Tuning an antibody Fv against a camelid CNKSR3-like protein

The target is connector enhancer of kinase suppressor of ras 3-like, from Camelidae, and the sequence may cover just one domain. The site is a mostly helical surface with some loop residues.

Target sequence: MAQSFRLFQGDPTVTSSPTEVRAWIEELDYSFLVYGEKFERAEINGEKLHDITRQKLNELGIIRTDHQDIILKAVANIYKKNKVEQQAMQREDQCVRISK

Starting antibody Fv: VH: QVQLPESGPRLVKPSETLSLTCSVSGESISNRNNYWTWIRQHPGKGLEWIGNIDHSGTTNYSPSLKTRLTISIDTSKNQFYLRLNSATAADTAVYYCARNLYYRSRNVSLPLGIDVWGQGTTVTVSS VL: DIVMTQSPLSLPVTPGEPASISCRSSQSLLKGDVLNMLDWYLQKPGQSPQLLIYLGEVRGSGVPDRFSGSGSGTYFTLKISRVEAEDVGVYYCMQLRQTPYTFGQGTKVEIK

Here is the predicted structure of the unmutated complex.
């Protein structure tokens, strides 16, 4: 069976599958190629990824603190981007209601 | 599903050229994430890496075979080839073509697993 | 060239029991101090080799959980937690740290 290999660029969403999350992790840094299976096997989907903690990373066997910092920072950037997009949508909706 | 059948003459005379073709099906040979690989297995022995080629024609050869070895690719036919000049009895083996996946990101290119293998073809070098 | 040495060369097994195969390299297989450029393959009788493990520890697609790889640098182990009859064949380690890529001499696993 051929290994799944992804070239798609893009941040995971809450609906991302464990396979899509694995692809994202493996694209962050080449040293994380050994972590992809750990995420997929633990069925870490986009929802679980957004809530991931250092404790969970330790439980997955990802114990290097420099690697954990990179992963947590990358997840935080996804979360920050989502907040900005949500705030922009709420402002747009508010403007529509006012104009009526 | 990717398949990699090998083909070519099964009997080669000493001093002549051993020539094999690997026909790639189920995937484009131009996929940038692959090295197309030749590996052989001598009778009753283990595996020996011969060399590889990527979509752009970049090759790597085993130093022990390099002076006699040419690996080439034809993207229009979705095939890659093994040519080994001046064959001797020591070249008698089962020859496999195979797909070596590799990781590409920015300035990093790493070989990963060899995840698809051909069925293998036996080549005998004998008078 | 990096020399790969497997042990044992012959391994009789009983179905349901664990098995372990080791592989030693003449040079470190670490790349960037983090990745071990080491694969494991199984060649079942009459078949082409098939990928089991890459990067020392990552299972290939469709490879059962009973197979696991471990080790670092110059010493690596393939473990089968519970051997099944279909696991017979010759197991090879392979280094991909530098060309020429080289295989171990193989470990023949067979049912007692």

HC and LC mark the antibody's heavy and light chains, each numbered sequentially. All structures and changes in binding here are a computational model's predictions, not experimental observations. Each mutant is made from and compared with the reference, the best design so far, beginning with the starting Fv.

1. HC Y103, in CDR-H3, rests against target Y30 and L33. What does HC Y103K do? Result: The mutant is less likely to bind, by the model, and is dropped. Lysine keeps target L33 and forms a salt bridge with E27 but loses Y30, suggesting that the charge pair cannot replace the ring's packing.

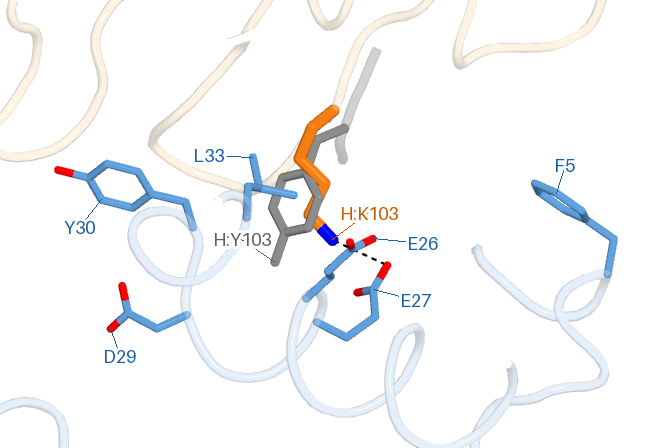
HC Y103K near target E27, Y30 and L33, with the old side chain gray, the new one orange and target residues blue. Only one of the repeated predictions is pictured each time, with dashes for its possible hydrogen bonds; the text follows the consensus of the predictions, so the two can differ.

2. HC L110, also in CDR-H3, shares target Y30 with HC Y103. How does HC Y103A/L110I fare? Result: The model makes binding far less likely, so the reference stays. No reliable pose emerges. Removing the ring is a plausible cause, but the reshaped side chain at HC 110 may contribute.

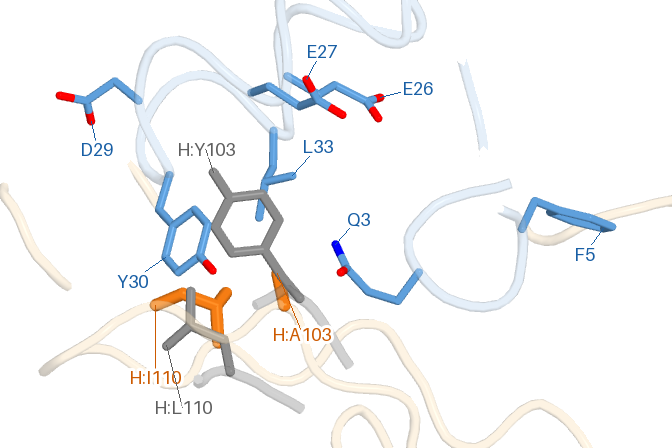
HC Y103A/L110I with target residues including Y30 and L33.

3. HC T58, in CDR-H2, has no lasting target contact. Does HC T58S matter? Result: Predicted binding is about as likely as before, and the edit is not kept. Serine makes no steady contact either, so the missing methyl group probably contributes little.

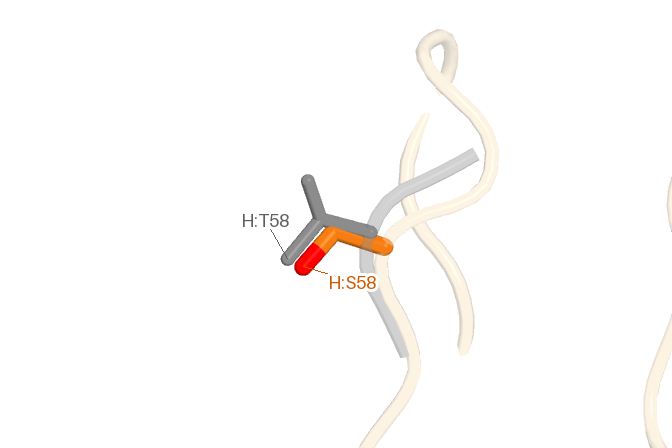
HC T58S, with no target residue close enough to draw.

4. HC V108 in CDR-H3 touches target Y30, and LC E57 in CDR-L2 touches target V34. What follows from enlarging both, with HC V108L/LC E57F? Result: This mutant is far less likely to bind, by the model, and is discarded. It cannot be placed confidently on the target. Crowding is conceivable, but there are no contacts to show which edit is responsible.

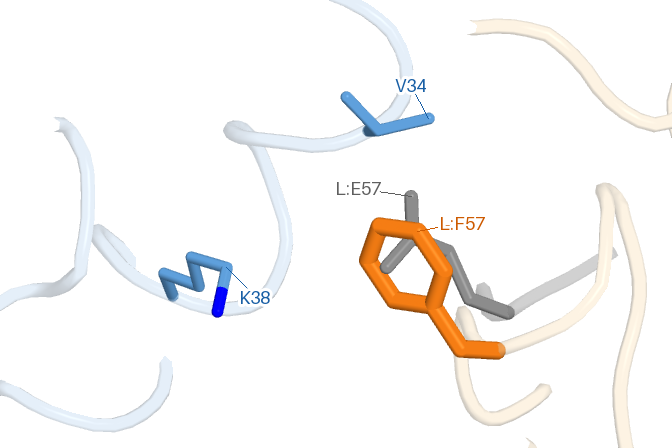
LC E57F beside target V34 and K38.

5. HC L112, in CDR-H3, only grazes target L33. What if HC L112V shortens it? Result: The modelled likelihood of binding hardly moves, and leucine stays. Valine packs against target F5 while LC L55 loses target V34, perhaps an even trade.

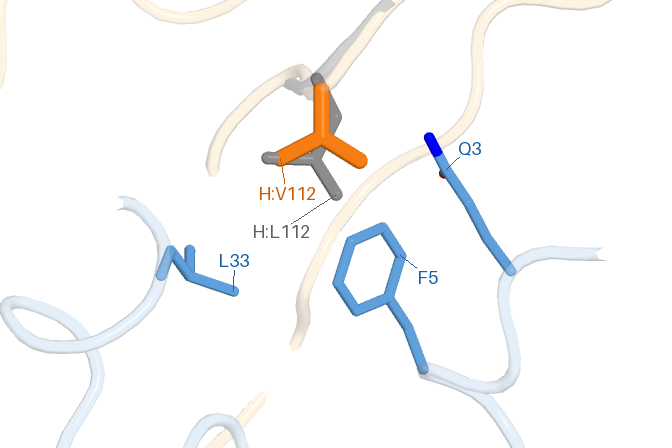
HC L112V with target Q3, F5 and L33.

6. HC Y102 in CDR-H3 has no steady target contact, and LC G32 in CDR-L1 just brushes target Y30. What comes of HC Y102H/LC G32E? Result: By the model, binding is about equally likely, so neither edit is kept. The new glutamate packs against target Y30 and hydrogen-bonds to it. LC L35 gains target V34, LC E57 exchanges that residue for a salt bridge with target K38, and HC L110 loses target Y30. These gains and losses may cancel.

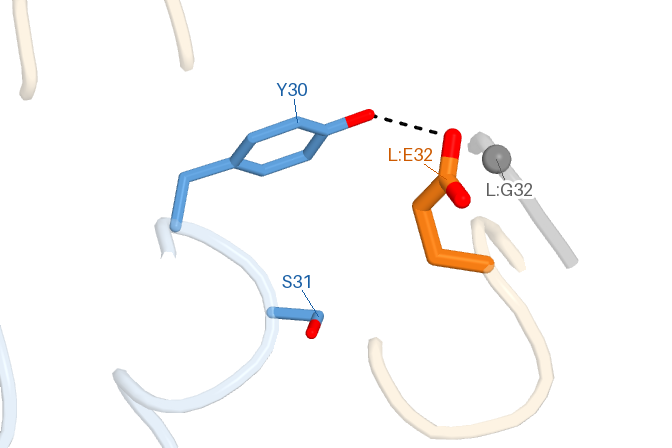
LC G32E beside target Y30 and S31.

7. LC K31, in CDR-L1, makes no stable contact with the target, while LC E57 lies against target V34. What does LC K31F/E57Q bring? Result: The mutant is more likely to bind, by the model, and becomes the reference. Phenylalanine packs against target Y30, glutamine retains target V34, and HC L112 settles onto target L33. An aromatic ring suits a tyrosine's broad face and may explain the gain, though removing the charge at LC 57 could also help. Neither edit is tested alone.

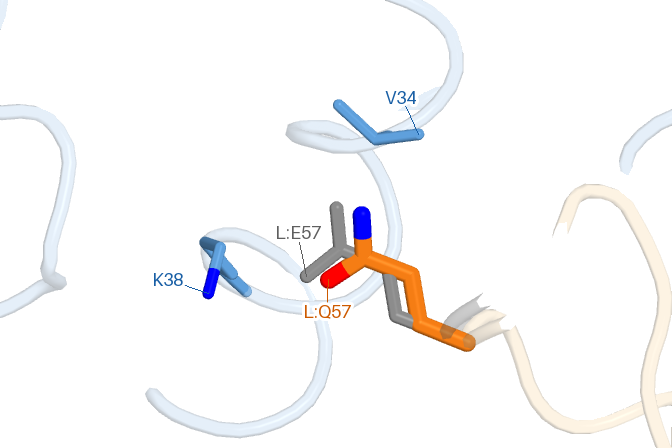
LC E57Q beside target V34 and K38.

8. HC N34, in CDR-H1, has no steady target partner, whereas HC Y103 still meets target Y30 and L33. How does HC N34A/Y103G compare? Result: Binding becomes far less likely in the model, and the reference stands. Neither new residue holds a target contact, and the pose shifts. Loss of the ring is again the likely cause, possibly with extra loop flexibility from glycine, but an effect of HC N34A cannot be excluded.

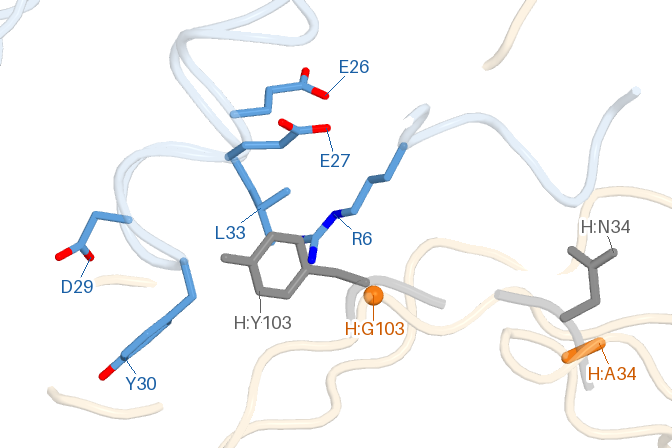
HC N34A/Y103G with target residues including R6, Y30 and L33.

9. What if HC Y103W offers target Y30 and L33 a larger ring system than the tyrosine they touch? Result: The model finds it about as likely to bind, and tyrosine is retained. Tryptophan keeps both contacts, adds target D29 and hydrogen-bonds to the backbone of target E26. Aromatic packing seems to be what counts here, with the extra contacts bringing no clear benefit.

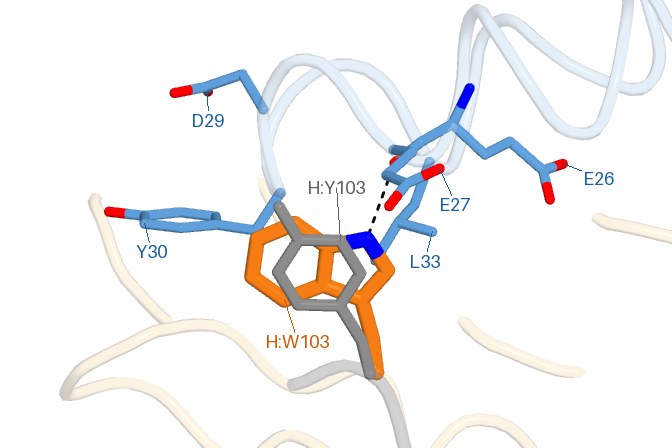
HC Y103W near target E26, D29, Y30 and L33.

10. LC R59, in CDR-L2, packs against target E37 and R41. It makes a backbone hydrogen bond and a salt bridge with the former, but shares the latter's positive charge. What is the effect of LC R59H? Result: Binding is more likely, by the model, and the edit joins the reference. Histidine keeps the packing and the backbone bond, and replaces the salt bridge with a hydrogen bond to target E37. Being mostly neutral, it probably relieves repulsion from target R41.

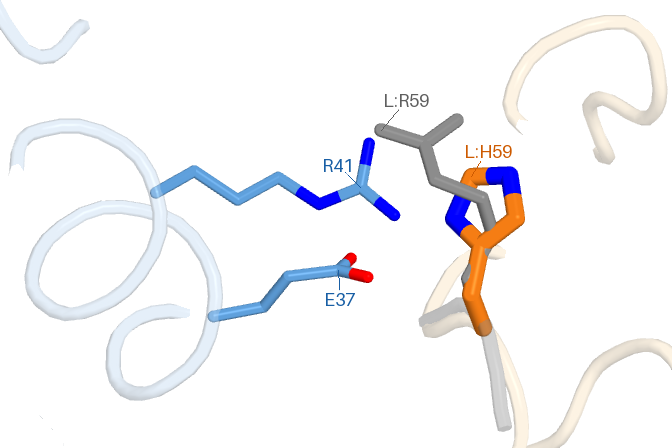
LC R59H with target E37 and R41.

11. HC N33, in CDR-H1, lightly touches target R6. Does HC N33G change anything? Result: The predicted chance of binding is much the same, and the edit is left behind. Glycine has no steady contact, suggesting that the original touch is worth little.

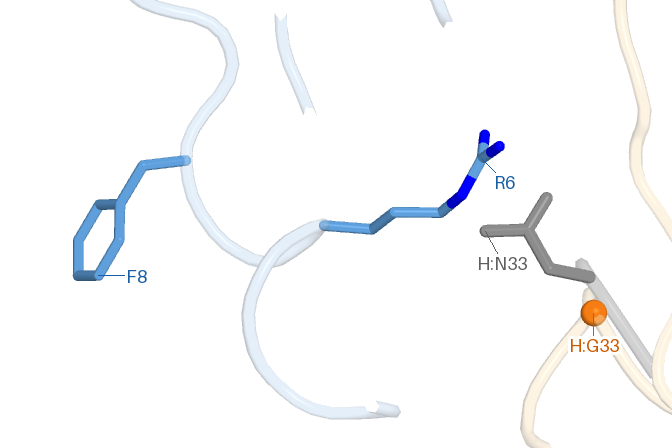
HC N33G near target R6 and F8.

12. LC G32 scarcely reaches target Y30. What happens with LC G32D? Result: The mutant is neither clearly more nor less likely to bind, by the model, so glycine stays. Like glutamate earlier, aspartate packs against target Y30 and hydrogen-bonds to it. The cost of stripping water from its charge may offset that gain.

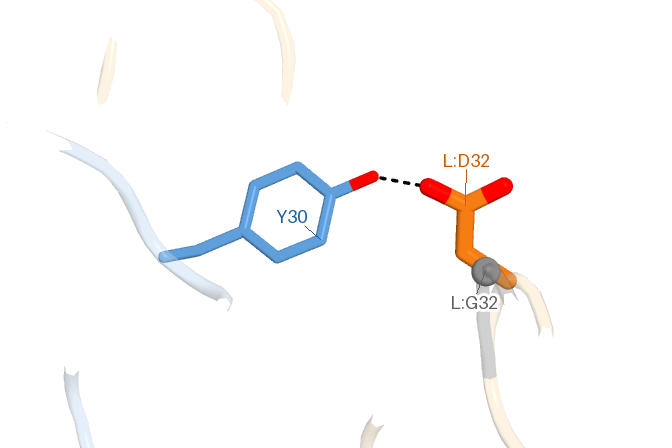
LC G32D beside target Y30.

13. HC L101, in CDR-H3, lacks a steady target contact, and LC G32 skims target Y30. How does HC L101F/LC G32L do? Result: The model rates it less likely to bind, and both edits are dropped. The new phenylalanine meets target Q3 and F5. The new leucine packs against target Y30, which HC L110 and LC F31 both lose. Leucine may be displacing better partners, although its effect is not isolated.

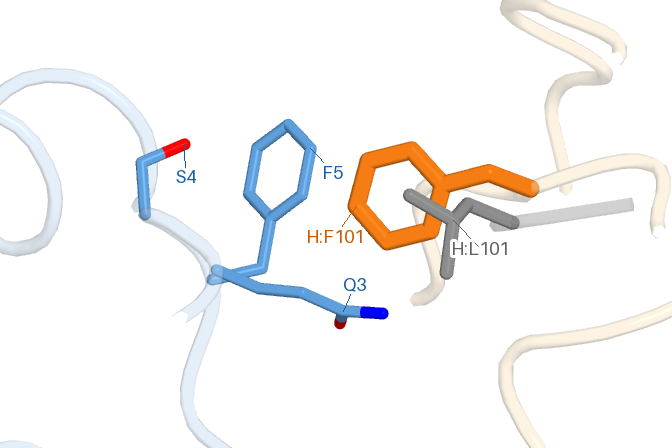
HC L101F with target Q3, S4 and F5.

14. HC R104 lies in CDR-H3 without a persistent target contact. What does HC R104K do? Result: Modelled binding stays about as likely, and the reference is unchanged. Lysine keeps the charge and is similarly unengaged, so the interface probably sees little difference.

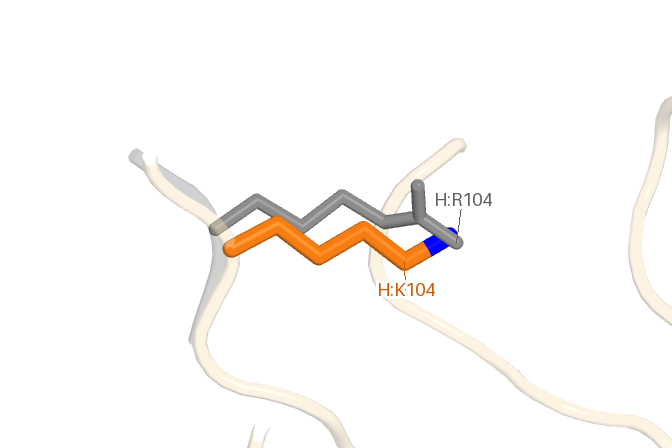
HC R104K, with no target residue near enough to show.

15. LC V58, in CDR-L2, sits against target V34 and E37, while LC G32 grazes target Y30. Where does LC G32L/V58I lead? Result: It is less likely to bind, by the model, and is set aside. Isoleucine keeps valine's contacts, and leucine again meets target Y30 as HC L110 and LC F31 lose it. LC L55 also loses target V34. New contacts (HC Y103 with the target E26 backbone, HC L110 with target L33, LC V34 with target Y30) apparently fail to compensate. The repeated pattern points to LC G32L, without clearing LC V58I.

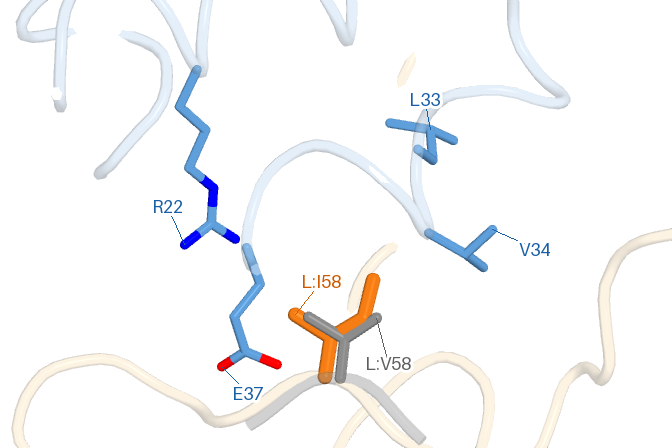
LC V58I among target R22, L33, V34 and E37.

16. HC L101 has no regular partner on the target. What about HC L101Y? Result: The computed likelihood of binding is little changed, so leucine remains. The new tyrosine only brushes target Q3, the pose shifts, and HC Y103 hydrogen-bonds to the backbone of target E26. As with tryptophan at HC 103, that bond comes with no evident advantage.

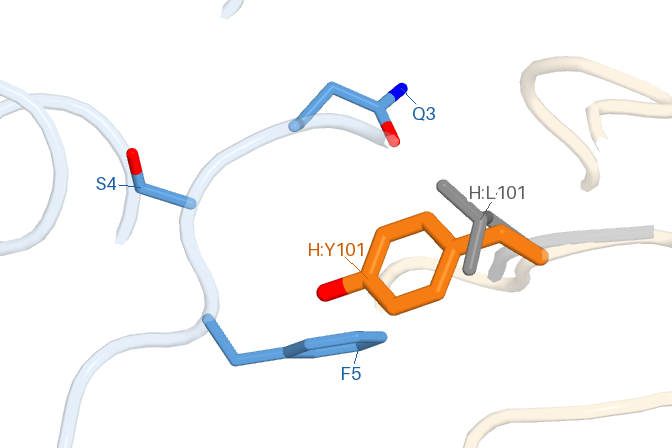
HC L101Y with target Q3, S4 and F5.

17. HC N33 makes glancing contact with the positively charged target R6. What does a negative charge do, in HC N33D? Result: Binding is about as likely as for the reference, by the model, and the edit is not adopted. Aspartate also only grazes target R6, probably too loosely to form a useful salt bridge.

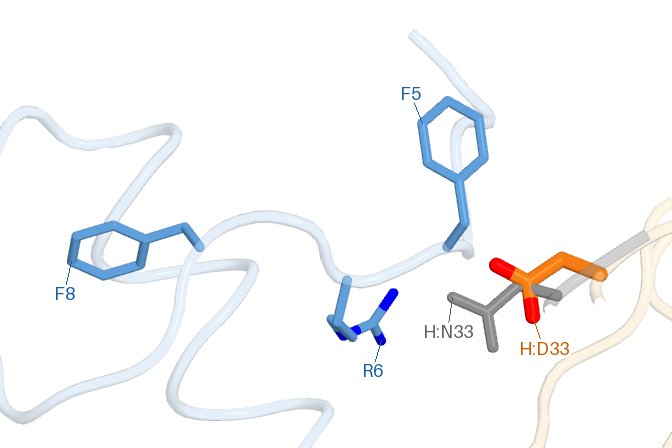
HC N33D near target F5, R6 and F8.

The best design is mutant 10, which carries LC K31F/E57Q/R59H and an unchanged HC. By the model, it is far more likely to bind than the starting Fv, and its interface is predicted with confidence.

Final design: VH: QVQLPESGPRLVKPSETLSLTCSVSGESISNRNNYWTWIRQHPGKGLEWIGNIDHSGTTNYSPSLKTRLTISIDTSKNQFYLRLNSATAADTAVYYCARNLYYRSRNVSLPLGIDVWGQGTTVTVSS VL: DIVMTQSPLSLPVTPGEPASISCRSSQSLLFGDVLNMLDWYLQKPGQSPQLLIYLGQVHGSGVPDRFSGSGSGTYFTLKISRVEAEDVGVYYCMQLRQTPYTFGQGTKVEIK

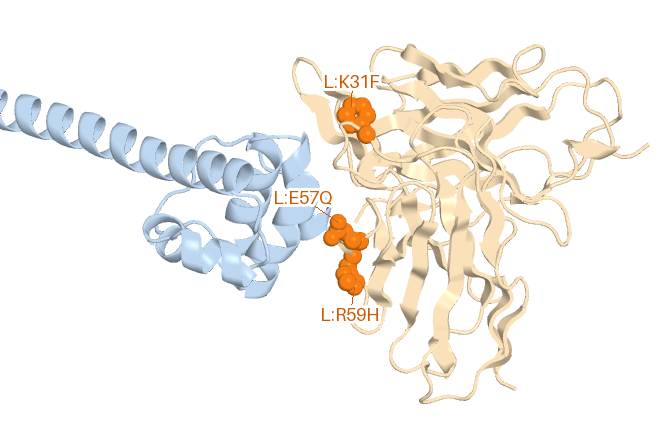
The final complex, with the target pale blue, the binder pale orange and side chains that differ from the start as orange spheres.

The predictions favor a binder that surrounds target Y30 and L33 with aromatic and aliphatic side chains. HC 103 does best with an aromatic ring, either tyrosine or tryptophan, supported by HC V108, L110 and L112. LC F31, favored together with LC Q57, joins this cluster, while LC V34 and L35 cover target S31. Nearby, LC L55, Q57 and V58 pack against target V34.

At the polar edge, the predictions favor histidine over arginine at LC 59, where it can hydrogen-bond to target E37 without setting a positive charge beside target R41. The framework adds a hydrogen bond from LC Y54 to target R22 and a salt bridge from LC D65 to target R41, though neither position is varied.

The model disfavors removing the ring at HC 103, enlarging HC 108 and LC 57 together, and both combinations that put leucine at LC 32. Added contacts alone are a poor guide to predicted binding, especially when they come at the expense of the packing around target Y30.